The target is a transcobalamin-like C-terminal domain-containing protein from Paramuricea clavata, possibly just one domain of it.

Target sequence: MVAVSTISVSVELVFANYTNANFIPAMTLSVSEGTKAFEILEMASQQNPCYRFQFQTFSIGRFITRICCLEQDPSADFYWLLYKNGQLSHLGVDVLTPANGDTITFKYQNV

Starting nanobody (VHH) sequence: QVKLEESGGGSVQAGGSLRLSCAASGHTLSVFGMGWFRQVPGKEREGVARIVLFVGRKWYADSVRDRFTISQDNAKNTVYLQMNSLKLEDTAIYYCTLIEISDNIDGKSRRVWGQGTQVTVSS

The target's site spans strand residues, including F58, F63, Y79, L81, Y83 and L88, and loop residues, including P74, S75, D77, G86, H90 and V111. Numbering is sequential along each chain, not an antibody scheme.

All structures and effects on binding are computed, not measured. Each design makes replacements in the baseline, the best nanobody so far, and is compared with it.

## Design 1

In the binder's CDR3, I99 rests against target N110 and V111, while N104 grazes Y83, G86 and Q87. What does I99S+N104W do?

Result: It is expected to be a much weaker binder. No reliable pose emerges, and neither replacement can be singled out.

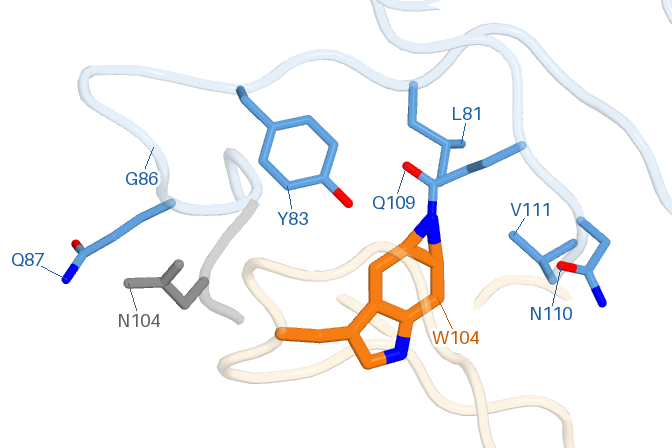
N104W near target Y83, G86 and Q87, with the old side chain gray, the new orange and target residues blue. The close-ups each come from a single predicted structure, whose polar contacts are dashed; the text follows the consensus of the predictions, so the two can differ.

## Design 2

Binder I101 contacts target L81, L88 and V111. Binder I105 nestles among Y83, G86, T105 and K107, its backbone hydrogen-bonding to G86 and K107. How does I101V+I105D fare?

Result: A far weaker binder is expected, with no dependable placement. Burying a charge where I105 sat is a plausible cause.

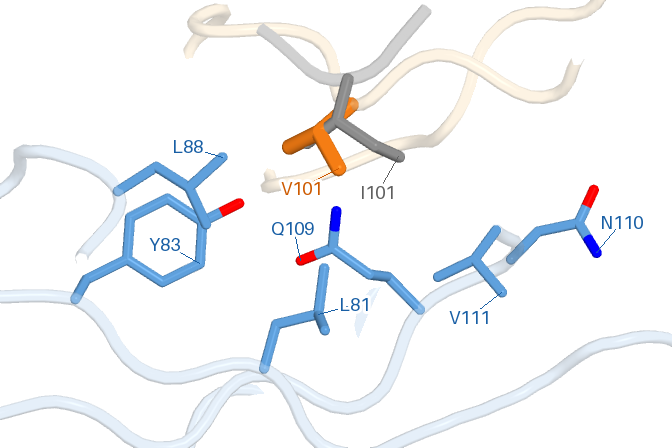
I101V, overlaid on the earlier pose, near target L81, L88 and V111.

## Design 3

In CDR2, R57 hydrogen-bonds to target Q56, and K58 has no lasting contact. What follows from R57L+K58P?

Result: This is expected to be a stronger binder and becomes the baseline. L57 lies against target F58 and F63, whose rings probably suit a nonpolar neighbor. P58 makes no stable contact but may help by stiffening the backbone.

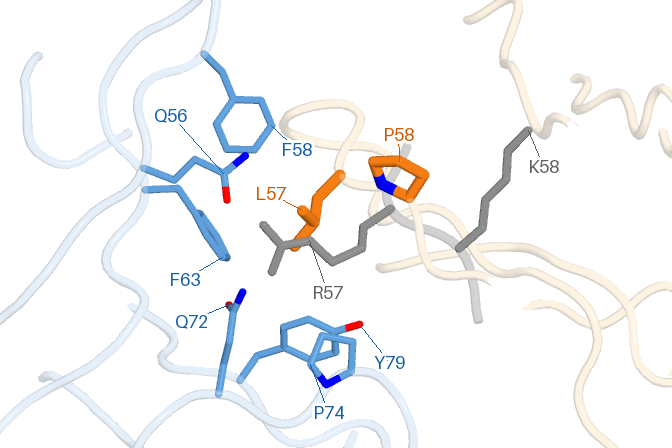
R57L+K58P near target Q56, F58 and F63.

## Design 4

Binder D103 pairs backbone to backbone with target L88 and hydrogen-bonds to H90; I105 sits against Y83 and G86. What about D103T+I105Y?

Result: The prediction is a much weaker binder without a settled pose. Tyrosine may be too bulky for the space isoleucine filled.

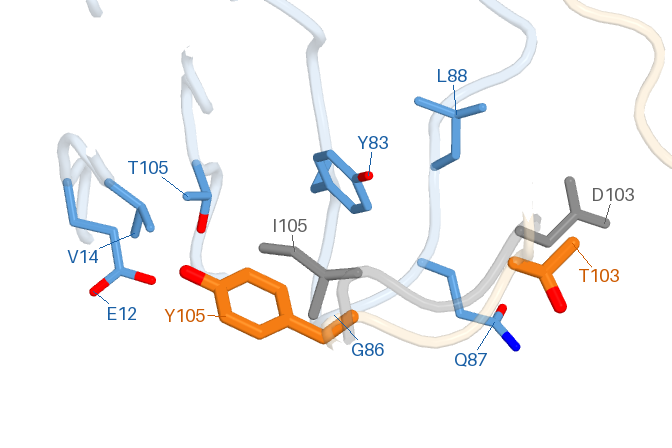
D103T+I105Y near target Y83, G86 and L88.

## Design 5

Binder R50 forms a salt bridge with target D77 and hydrogen-bonds to the backbone of P74 and S75. Binder F54 contacts I60 and G92. How does R50L+F54Y compare?

Result: It is expected to bind far more weakly. L50 meets target Y79, Y54 meets H90, and binder V55 leaves F58. Leucine cannot supply arginine's polar bonds, which likely matters.

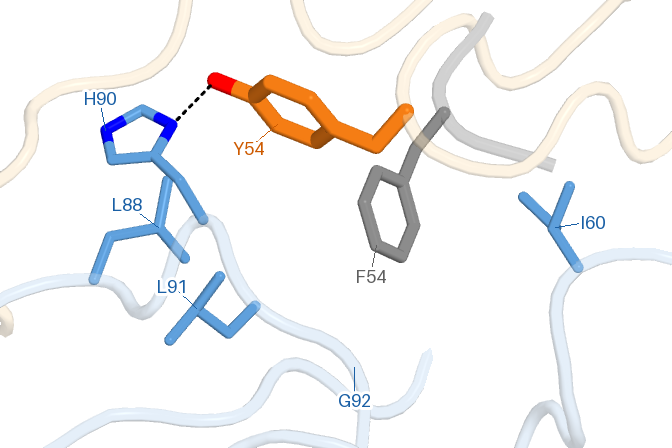
F54Y near target I60, H90 and G92.

## Design 6

Binder R50 pairs with target D77, and D103 bonds to L88 and H90. What happens with R50L+D103W?

Result: A much weaker binder is predicted, and its position is uncertain. Removing polar side-chain bonds from both loops may be responsible.

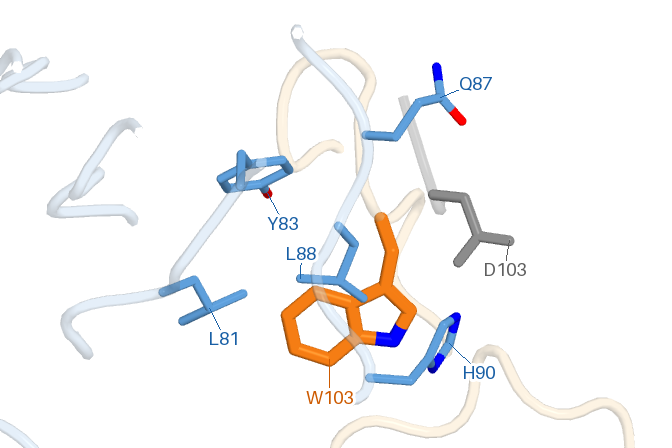
D103W, overlaid on the earlier pose, near target L88 and H90.

## Design 7

Binder W59 covers target P74 and S75, while I99 touches V111. What is the effect of W59T+I99W?

Result: This design is expected to be a far weaker binder. W99 contacts and hydrogen-bonds to target D77 and V111, but T59 holds nothing, and R50 loses its S75 bond and D77 packing. The additions apparently cannot offset a loosened CDR2.

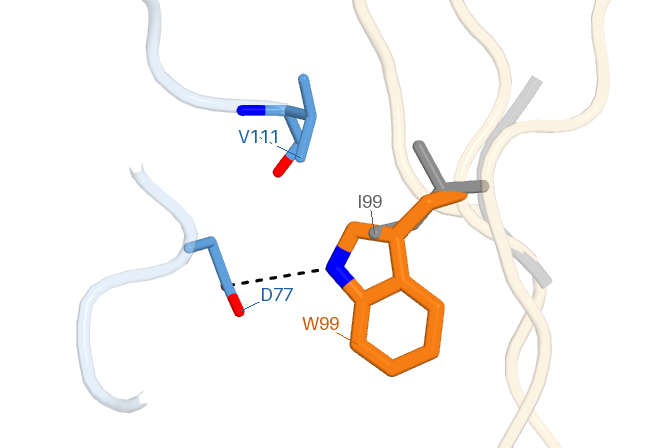
I99W beside target D77 and V111.

## Design 8

Binder R50 engages target P74, S75 and D77; D103 engages L88 and H90. Where does R50F+D103T lead?

Result: Predicted binding is much weaker. F50 only brushes target Y79, and T103 keeps the L88 backbone bond but not the H90 bond. An aromatic ring seems a poor substitute for arginine's charge, though either replacement could contribute.

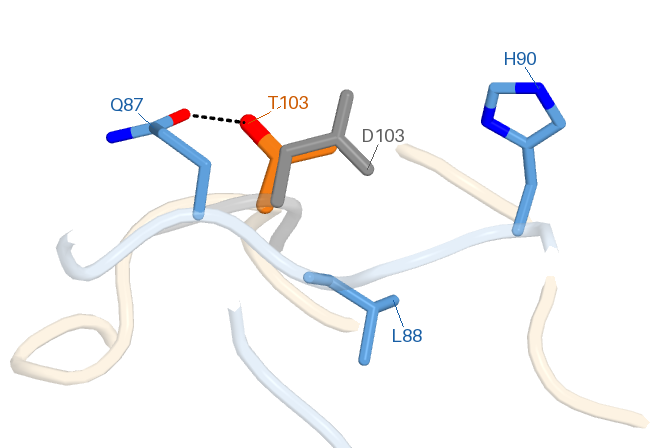
D103T near target Q87, L88 and H90.

## Design 9

Binder G56 skims target F58, and R50 bridges to D77. How does R50T+G56H perform?

Result: With no trustworthy pose, it is expected to be a much weaker binder. Short, neutral threonine probably cannot reproduce arginine's network.

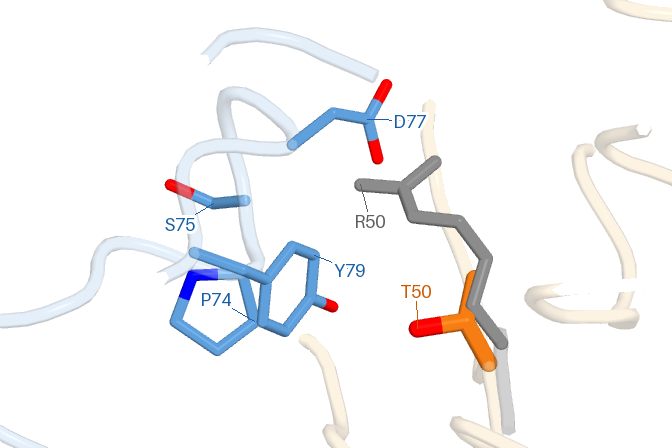
R50T near target P74, S75 and D77.

## Design 10

In CDR1, F32 lies against target Y79, L81 and V111; in CDR3, D103 bonds to L88 and H90. What does F32Y+D103R change?

Result: A far weaker binder is expected. Both new residues keep those partners, so the contacts do not explain the drop. A buried hydroxyl or the reversed charge might be costly.

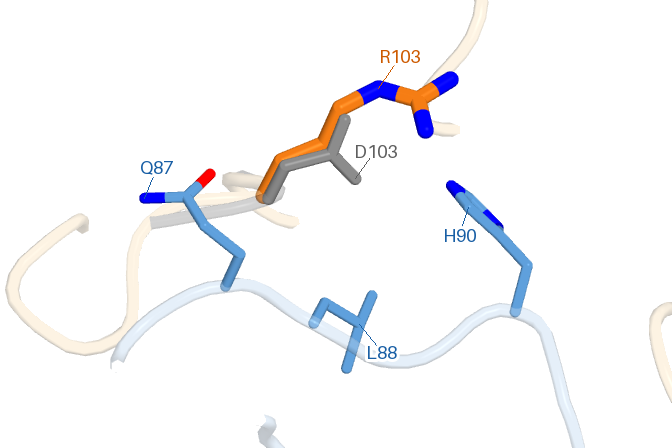
D103R near target Q87, L88 and H90.

## Design 11

Binder S30 lightly touches target L88 and H90, and R111 forms a salt bridge with D77. What comes of S30Q+R111Q?

Result: The pair is expected to give a much weaker binder. Neither glutamine holds a contact, and the missing salt bridge is the likelier cause.

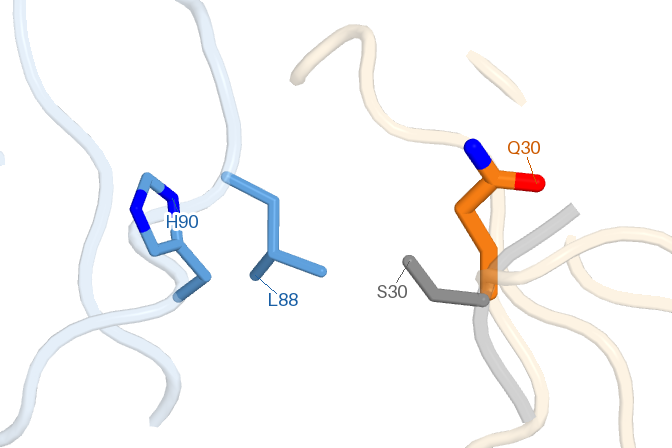
S30Q near target L88 and H90.

## Design 12

Binder F54 leans on target I60 and G92, and I101 on L81. How does F54A+I101V compare?

Result: A stronger binder is expected, and this becomes the baseline. A54 just grazes target I60, V101 contacts L81 and V111, and binder V52 gains F63. Smaller side chains may let the loops seat better. In hindsight, I105D looks like the liability in design 2.

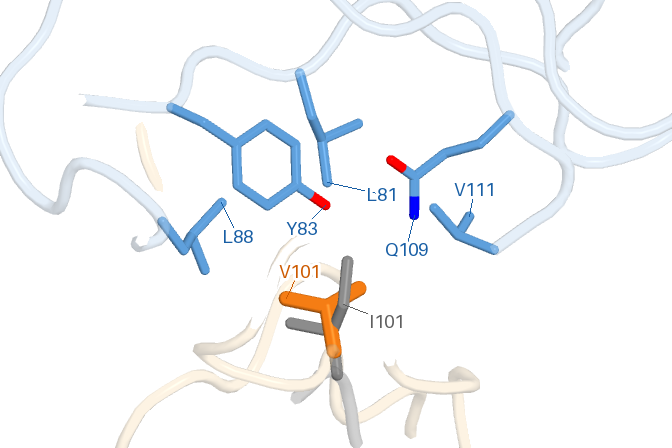
I101V near target L81, L88 and V111.

## Design 13

Binder D103 and I105 make backbone bonds to target L88 and G86, respectively, with I105 also against Y83. What about D103F+I105Q?

Result: Much weaker binding is predicted, without a clear pose. Phenylalanine cannot make aspartate's bond to target H90, and glutamine may be too polar for isoleucine's niche.

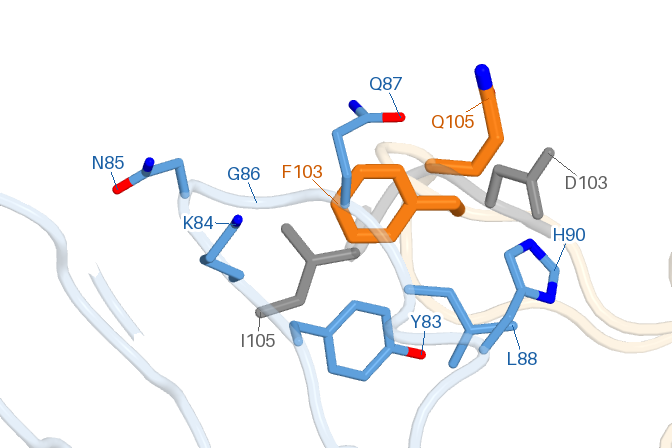
D103F+I105Q, overlaid on the earlier pose, near target Y83, G86 and H90.

## Design 14

Binder I105 contacts target Y83, G86, T105 and K107, while R111 pairs with D77. What does I105V+R111K do?

Result: It is expected to be a weaker binder. V105 keeps the backbone bonds but loses packing against target T105 and K107. K111 retains the salt bridge, while R50 loses its P74 and S75 bonds. Valine may underfill its space, or lysine may disturb R50.

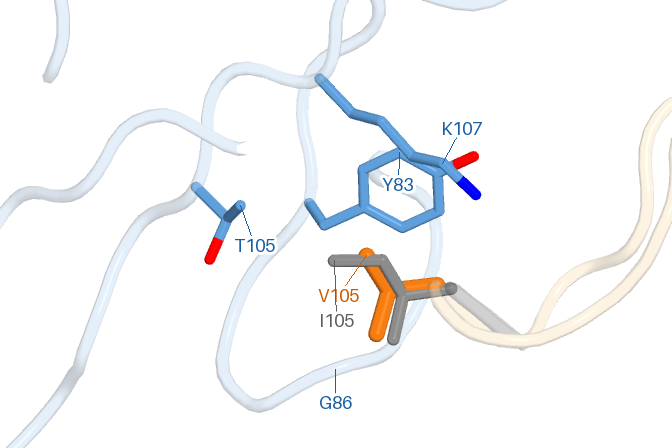
I105V among target Y83, G86, T105 and K107.

## Design 15

Binder S102 brushes target Y83 and L88; S109 touches V111 and hydrogen-bonds to its backbone. How does S102F+S109Q fare?

Result: The expectation is a far weaker binder with no reliable placement. Larger side chains may crowd CDR3 away from the target.

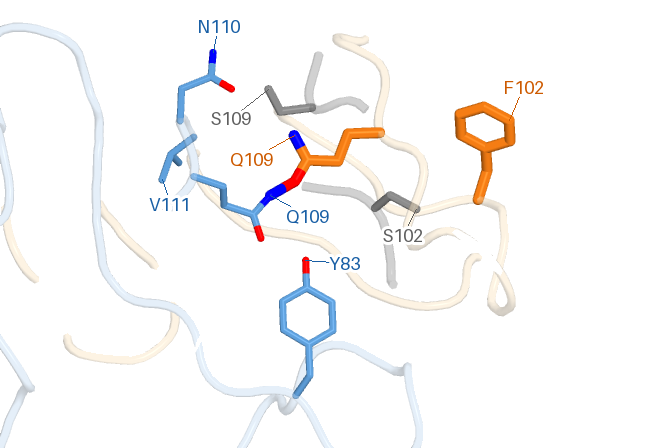
S102F+S109Q near target Y83, N110 and V111.

## Design 16

In CDR1, S30 scarcely reaches target H90, and G33 has no consistent contact. What follows from S30N+G33L?

Result: This is expected to be a stronger binder and becomes the baseline. L33 rests on target Y79, N30 grazes L88 and H90, and binder L29 gains H90. The added nonpolar contact probably helps, though neither replacement was tried alone.

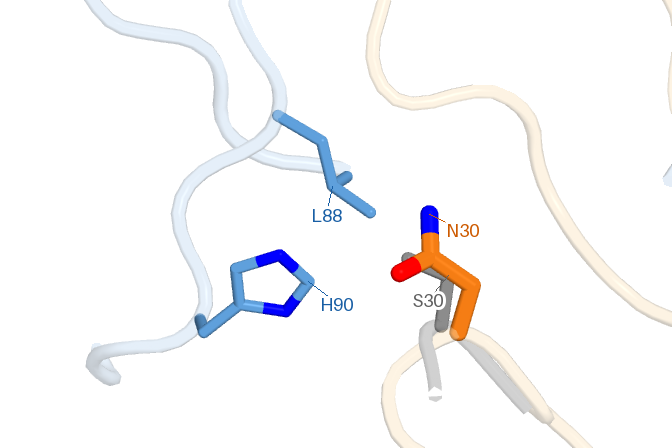
S30N near target L88 and H90.

## What the predictions favor

The best overall is design 16, carrying S30N+G33L+F54A+R57L+K58P+I101V. It has a confidently modelled interface and is expected to be a much stronger binder than the starting nanobody.

Final sequence: QVKLEESGGGSVQAGGSLRLSCAASGHTLNVFLMGWFRQVPGKEREGVARIVLAVGLPWYADSVRDRFTISQDNAKNTVYLQMNSLKLEDTAIYYCTLIEVSDNIDGKSRRVWGQGTQVTVSS

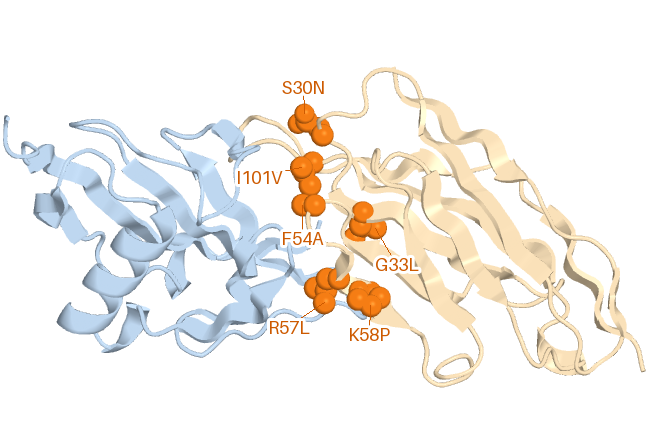
The final complex, with the target pale blue, the binder pale orange and replaced side chains as orange spheres.

Because replacements came in pairs, individual preferences are inferences. The predictions favor nonpolar cover for the target's hydrophobic surface: binder V52, V55 and L57 around target F58 and F63; F32 and L33 on target Y79; and I99 and V101 around target L81 and V111.

They also favor arginines at binder positions 50 and 111 facing target D77, with W59 over target P74 and S75. CDR3 does best with its backbone bonded to target G86 and L88, aspartate at 103 reaching H90, and isoleucine at 105 filling the space beside Y83.

The changes to avoid are those that accompanied weaker predicted binding: neutralizing either arginine, replacing D103 or I105, shrinking W59, and enlarging the binder's CDR3 side chains at 99, 102, 104 or 109.